# Side-chain replacements in a minibinder against an LprI domain protein

The target is a lysozyme inhibitor LprI N-terminal domain-containing protein from Microcoleaceae, with the sequence: MSFKSSKTGKHLLLTGLVVSLGLWATPATSQTTATDSQVTAFVEALRQAAPPQSNNDGMYSAWQVLPGIIPDWTKRCTGQQLTAAQFEADATAARNTVTCIARRELNNQMQARGNNQAAAVRGAACWWMTGKYDGCNSGFQAQYVQKVVNVYQQQVSGSSQR

The starting design is a minibinder of 63 residues: MELTKEEKKEKLKKVLDEADLSEEKKEEIAEKVAEYIEENGADVEDFGHPLTIILLYKFLKMQ

Predicted starting complex, target first:
Amino acid sequence: MSFKSSKTGKHLLLTGLVVSLGLWATPATSQTTATDSQVTAFVEALRQAAPPQSNNDGMYSAWQVLPGIIPDWTKRCTGQQLTAAQFEADATAARNTVTCIARRELNNQMQARGNNQAAAVRGAACWWMTGKYDGCNSGFQAQYVQKVVNVYQQQVSGSSQR
Amino acid sequence: MELTKEEKKEKLKKVLDEADLSEEKKEEIAEKVAEYIEENGADVEDFGHPLTIILLYKFLKMQ
């Protein structure tokens, strides 16, 4: 009876699986690009700081987007060109379009501002309101960008867990 | 030379041409914002985007 040497080597293979999974979890320095939660927070801040919708505002959706740019933004961001009326009627397309533009602008400003989130949000909000990244340091423009920063910070705190 | 209030209003109305607004609504918005610019010493050249003008108008209207 010489078959008693049985199976000491079978469990060695299980230890290799766990180590491989851990090496892929740590991108340490993607500081020049906004995260999805940061973009979502900025999009919500733009919505809350937008003028309240009212009859015949001359602007469209919860974000109050100008009609002249809607066909271009929707085509660029979603692949489907929409009219202002279609954009008003489609809140999902509006949010996706605004998210696409907001991501571009927030990333641009995070790179320009050395990953200072508050400064990047100010620059992107200034652009959203005025078409320029600077010039929102006083007056009503400063009040607007500060509102956007304040809501942004509330949103990222609520989504960051703990 | 400083622009007159009426000249500032006309500049604001031209910027508002980018929004879907009636001539009556453009006149109303531009008048209110031009008054603000005059009273607060603001620079009309800082209002070259329709969203800036309309946001301020809605803020002023709520008071």

The site combines a long target loop, running from A50 to L66, with helical residues that include W128, M129, F140 and Y144. The binder lays its third helix across this surface, while its loop at A19 to L21 meets the target around G58. All structures are computed, and the effect of each replacement is inferred from prediction rather than measured. Each trial modifies the best design so far, called the parent.

## Trial 1: L56I

With L56I in place, the target is predicted to be engaged less well than by the parent. Both side chains rest against target F140 from the third helix, but binder D46 loses its backbone hydrogen bond to target Q141, and binder D20 leaves target P67. Isoleucine branches close to the backbone and may alter how the helix sits. Leucine is retained.

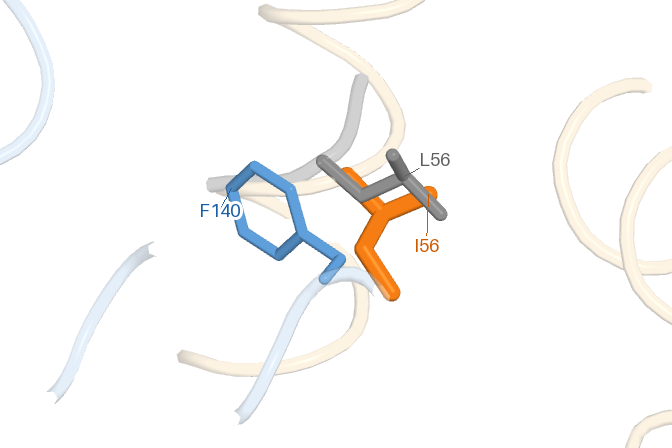
L56I beside target F140, with the old side chain gray, the new one orange and target residues blue. In every panel, a dashed line is a polar contact in that particular model; the text follows the consensus of the predictions, so the two can differ.

## Trial 2: I54T

The replacement I54T weakens predicted affinity and is discarded. In the third helix, threonine preserves the contact with target M59 and adds target L66, while binder H49 loses its hydrogen bond to the backbone of target M129. A smaller, polar side chain is probably a poorer partner for methionine than isoleucine is.

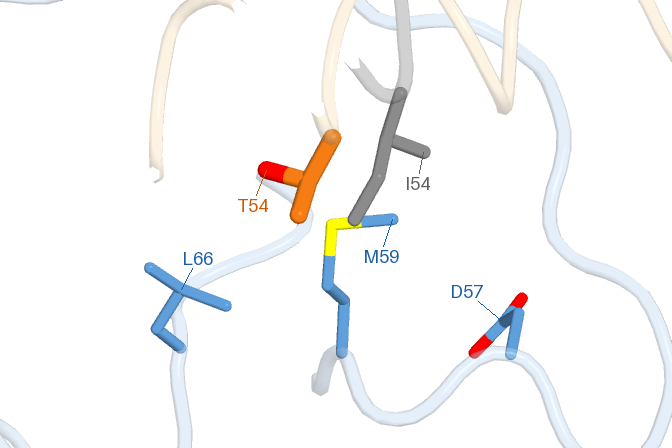
I54T with target D57, M59 and L66.

## Trial 3: L51A and L56I

The variant carrying L51A and L56I is expected to lose a great deal of affinity, so the parent stands. Binder L51 lies against target P51, M59 and W128, whereas alanine only grazes the surface. Position 56 still meets target F140, but binder A19 and D20 lose contacts with target G58. Since L56I alone costs less, shortening residue 51 probably adds to the damage.

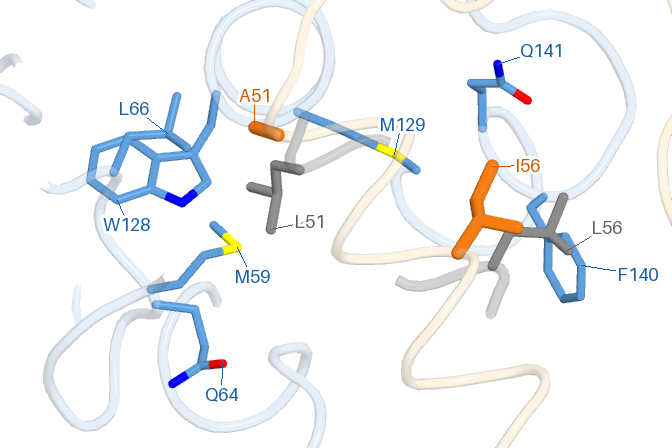
L51A and L56I with target M59, L66, W128, M129 and F140.

## Trial 4: E18Q and L55F

With E18Q and L55F in place, the modelled binder engages the target better, and both are carried forward. In the third helix, phenylalanine keeps leucine's contacts with target P51, F140 and Y144 and also reaches target A50, Q64, M59 and M129. Binder residue 18, in the first helix, goes from marginal contact to none that persists. Better filling of a largely hydrophobic hollow is a plausible explanation, although neither replacement is tested alone.

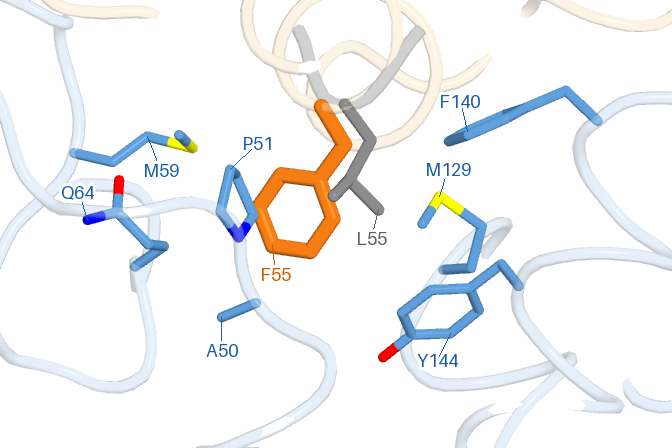
L55F among target A50, P51, M59, Q64, M129, F140 and Y144.

## Trial 5: L56F

Introducing L56F sharply weakens computed affinity, and leucine stays. The ring meets target F140 as leucine does; elsewhere, binder L51 gains contact with target M129 and binder D20 leaves target P67. These modest shifts do not explain so large a loss. Taken with L56I, the result suggests that leucine's shape matters here as well as its hydrophobicity.

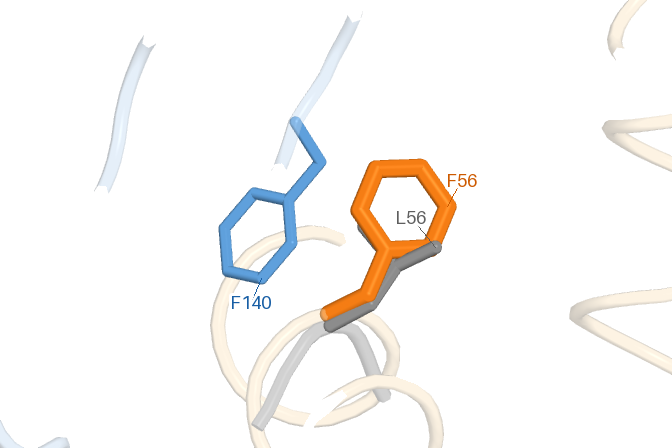
L56F beside target F140.

## Trial 6: K25Q

The K25Q variant is predicted to gain affinity and becomes the parent. Lysine at this second-helix position has no lasting contact with the target, whereas glutamine forms a hydrogen bond to the backbone of target N56. Binder K58 meanwhile loses a hydrogen bond to target Q64. The benefit could come from the new bond or from removing lysine, and this trial alone cannot separate them.

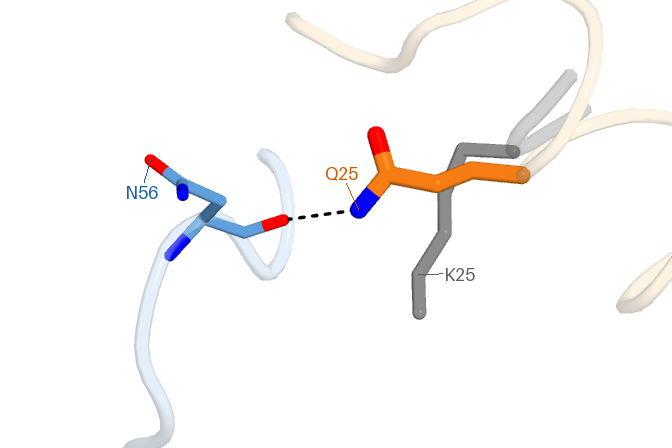
K25Q beside target N56.

## Trial 7: L51K

With L51K in place, predicted engagement of the target improves, and the replacement is kept. Like leucine, lysine lies against target W128, but it also donates a hydrogen bond to the backbone of target Q64. Binder T52 gains a main-chain hydrogen bond with target M129, and binder K58 regains its bond to target Q64. Lysine may suit this spot because it combines a slender hydrocarbon stem with a polar tip.

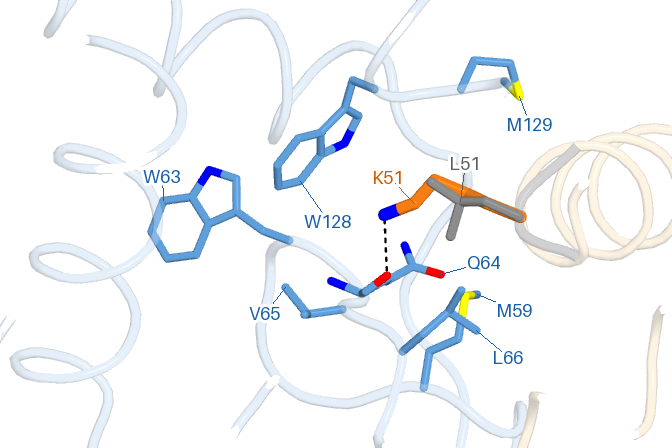
L51K with target M59, Q64, L66, W128 and M129.

## Trial 8: K51R

The replacement K51R leaves predicted affinity about as it is, so lysine remains. Arginine preserves the contacts with target Q64 and W128 and adds a hydrogen bond to the latter's backbone, without evident benefit. Either long, positively charged side chain appears to serve.

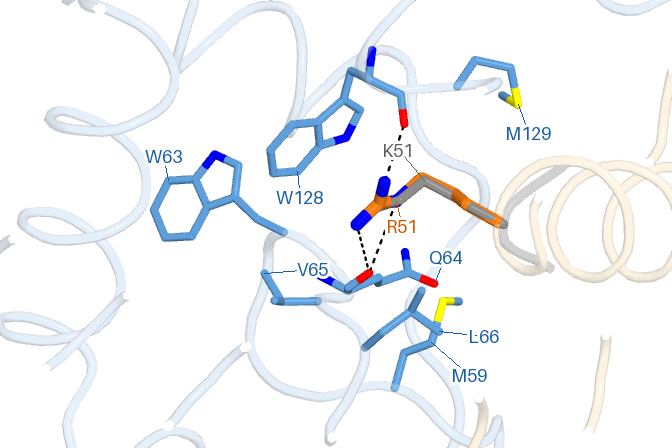
K51R with target M59, Q64, L66, W128 and M129.

## Trial 9: K58E

The K58E variant is expected to keep roughly the affinity of the parent, which stays in place. This third-helix charge reversal removes a salt bridge to target D57 and hydrogen bonds to target P52 and Q64. Glutamate remains against target P51 and bonds to target S54, while binder K51 gains contact with target M59. The new contacts may compensate, or the salt bridge may contribute little.

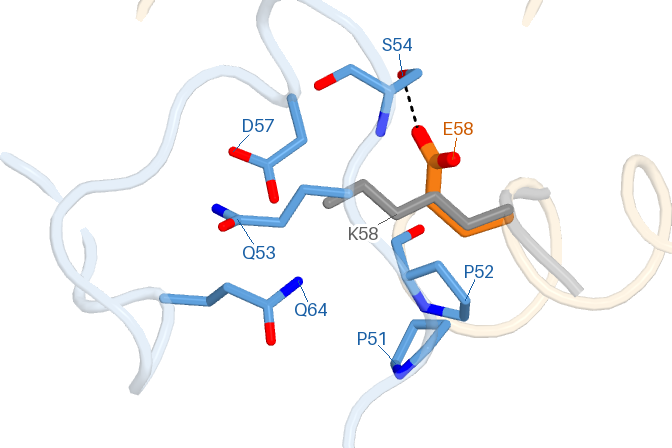
K58E with target P51, P52, S54, D57 and Q64.

## Trial 10: Q25L

With Q25L in place, the target is predicted to be engaged about as well as by the parent. Leucine only brushes target N56, and its side chain cannot form glutamine's hydrogen bond. That bond therefore seems dispensable, pointing to the removal of lysine as the source of the earlier gain. Glutamine is retained.

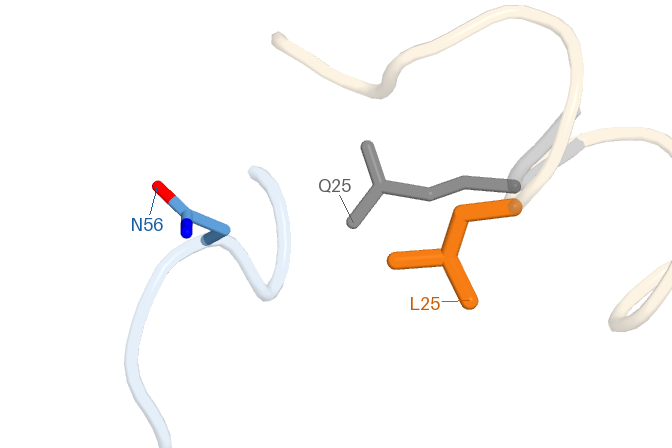
Q25L beside target N56.

## Trial 11: Y36K and I54E

Together, Y36K and I54E greatly weaken predicted affinity and are discarded. In the parent, Y36 of the second helix grazes target F140, and binder I54 rests on target M59. The variant cannot be placed reliably on the target, so its contacts are unknown. A charge beside methionine could be costly, consistent with I54T, but Y36K may also contribute.

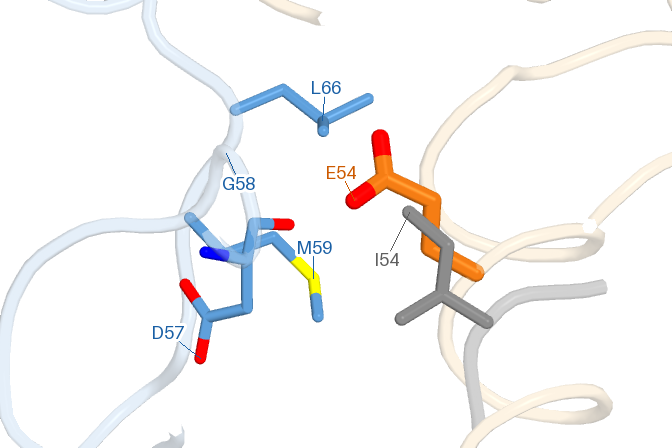
The site of I54E, with target D57, G58, M59 and L66.

## Trial 12: A19V and I54F

The variant with A19V and I54F is predicted to lose affinity and is set aside. Phenylalanine still meets target M59, but valine lacks alanine's contact with target G58, and neighbouring binder D20 loses its hydrogen bonds to target G58 and Y60. Added bulk at either position may displace the binder loop.

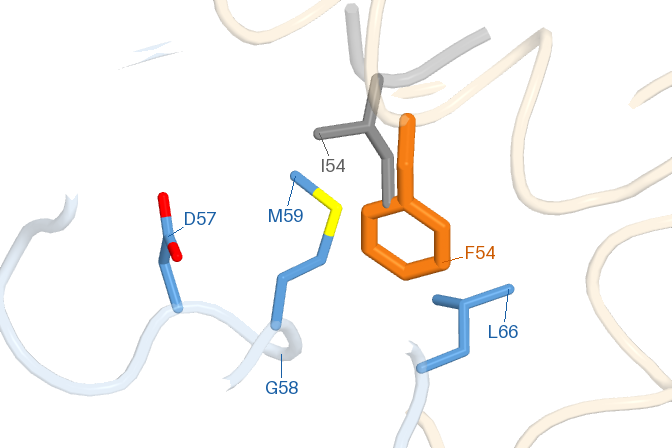
I54F with target D57, G58, M59 and L66.

## Trial 13: K51W

With K51W in place, modelled engagement is poorer, and lysine stays. Tryptophan keeps the contacts with target Q64 and W128 and spreads onto target P51, M59, L66, M129 and Y144, yet binder A19 and D20 lose their hold on target G58. The rigid ring may gain local contact at the expense of the overall fit.

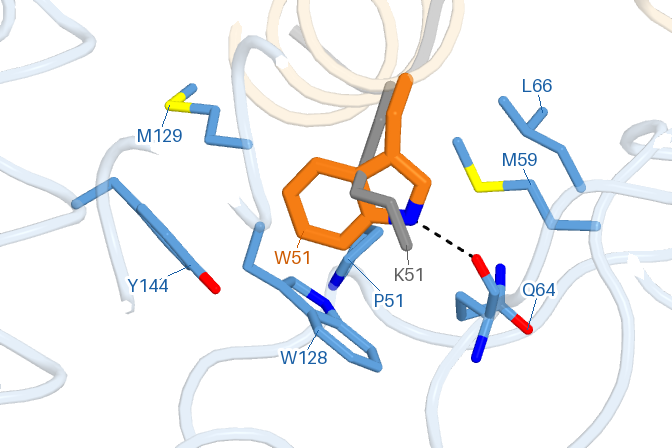
K51W among target P51, M59, Q64, L66, W128, M129 and Y144.

## Trial 14: D20P and F47Y

The loop replacements D20P and F47Y leave computed affinity essentially unchanged and are not adopted. Proline stays against target G58 and P67 but gives up aspartate's hydrogen bonds to target G58 and Y60, and binder A19 and L21 also lose contacts. Binder residue 47 remains peripheral. New contacts from binder K51 and F59 may compensate; in any case, the loop's hydrogen bonds do not appear essential.

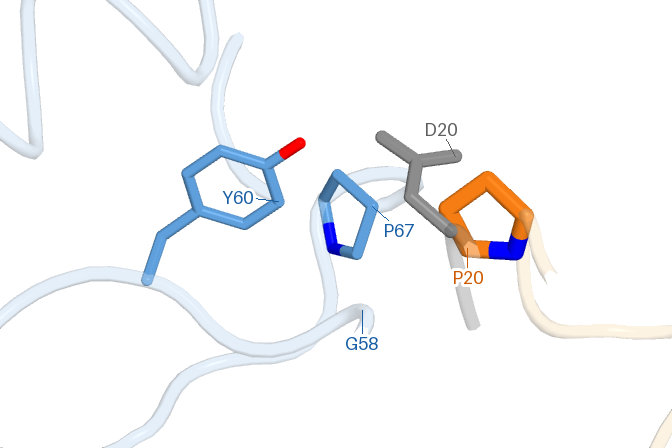
D20P with target G58, Y60 and P67.

## Trial 15: Q25S and F59I

The variant with Q25S and F59I is expected to bind about as strongly as the parent, which is retained. Serine loses the bond to target N56, while isoleucine, in the third helix, keeps contact with target P51 but leaves target F140. Neither lost contact seems critical.

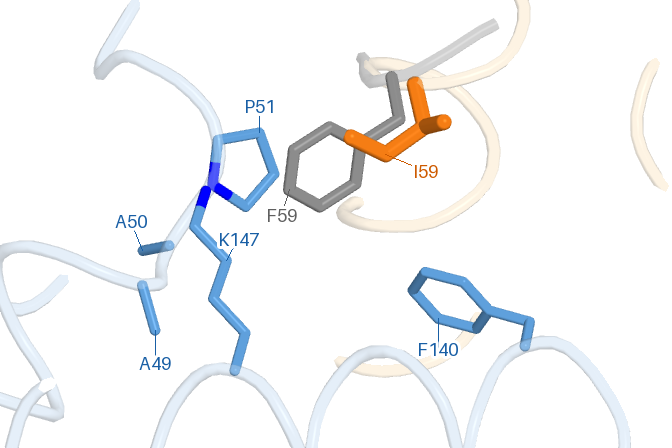
F59I with target A49, A50, P51, F140 and K147.

## Trial 16: Q25Y

With Q25Y in place, predicted engagement roughly matches that of the parent, and glutamine stays. Tyrosine trades the hydrogen bond for glancing contact with target N56 and D57. Uncharged side chains of very different sizes thus perform alike, again suggesting that lysine is a liability here.

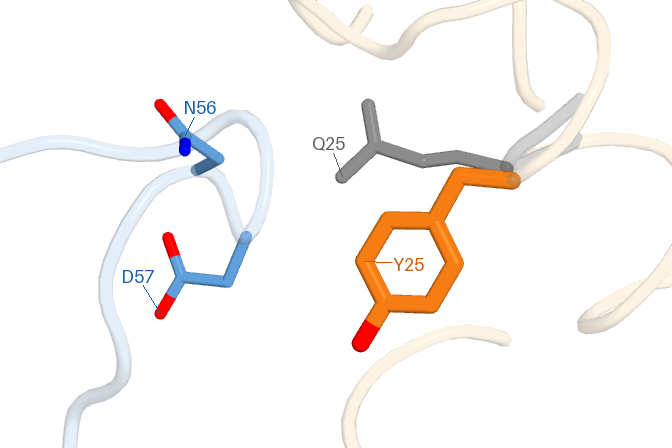
Q25Y beside target N56 and D57.

## Trial 17: F47Q and H49I

Combining F47Q and H49I, in the loop before the third helix, severely weakens predicted affinity, and neither is kept. Binder residue 47 still grazes target Q141, and residue 49 still meets target T130. However, binder D46 and T52 lose backbone hydrogen bonds to target Q141 and M129, respectively, and binder D20 loses packing against target G58. The loop may help position the helix, although the responsible replacement cannot be identified.

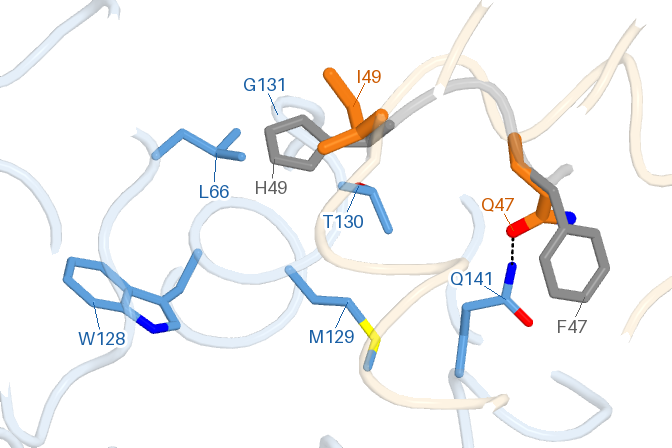
F47Q and H49I with target W128, M129, T130, G131 and Q141.

## Trial 18: L21M

The L21M variant is predicted to keep about the same affinity, leaving the parent in place. Leucine in this binder loop rests against target D57 and G58, which methionine touches only lightly. Close packing here appears to matter little.

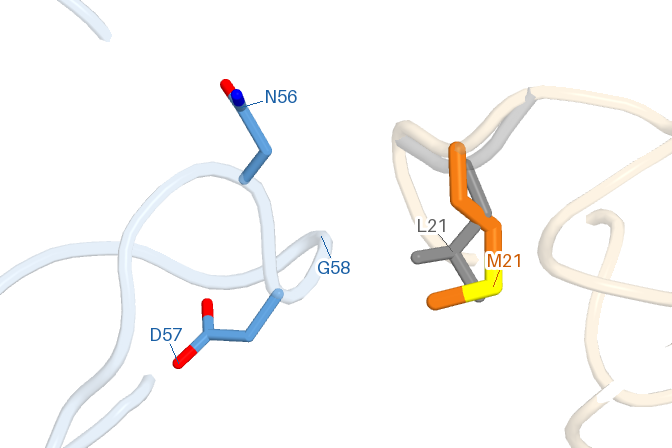
L21M with target N56, D57 and G58.

## The final design and the preferences of the target

The best design is the one from trial 7, carrying E18Q, K25Q, L51K and L55F. It is predicted to bind far better than the starting design, and its interface is modelled with confidence.

Its sequence is: MELTKEEKKEKLKKVLDQADLSEEQKEEIAEKVAEYIEENGADVEDFGHPKTIIFLYKFLKMQ

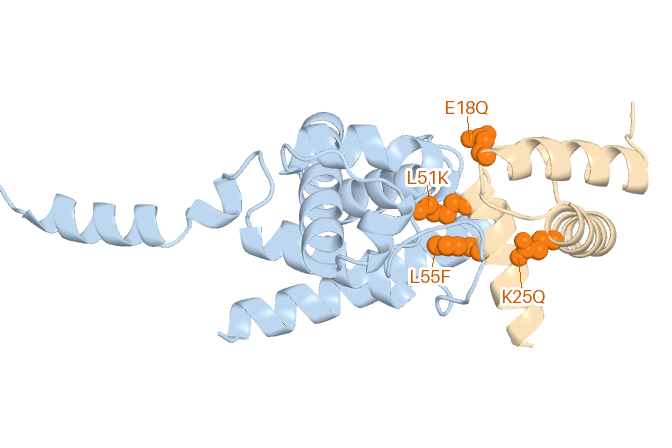
The final complex, with the target pale blue, the binder pale orange and side chains that differ from the start as orange spheres.

The predictions favor an interface carried by the binder's third helix. At position 51, they prefer lysine or arginine, which can lie along target W128 and bond to the backbone of target Q64. At position 55, they support phenylalanine among target P51, M129, F140 and Y144, with the caveat that it enters alongside E18Q. Isoleucine is preferred at 54, against target M59, and leucine at 56, against target F140. Binder T52 bonds to the backbone of target M129, but alternatives there are untested.

There is more freedom at binder positions 20, 21, 58 and 59, and position 25 accepts every uncharged residue tried. The predictions argue against lysine at 25, tryptophan at 51, threonine at 54, and isoleucine or phenylalanine at 56. On the weaker evidence of paired replacements, they also disfavor alanine at 51, a charged or bulky residue at 54, and combining F47Q with H49I in the loop that leads into the binding helix.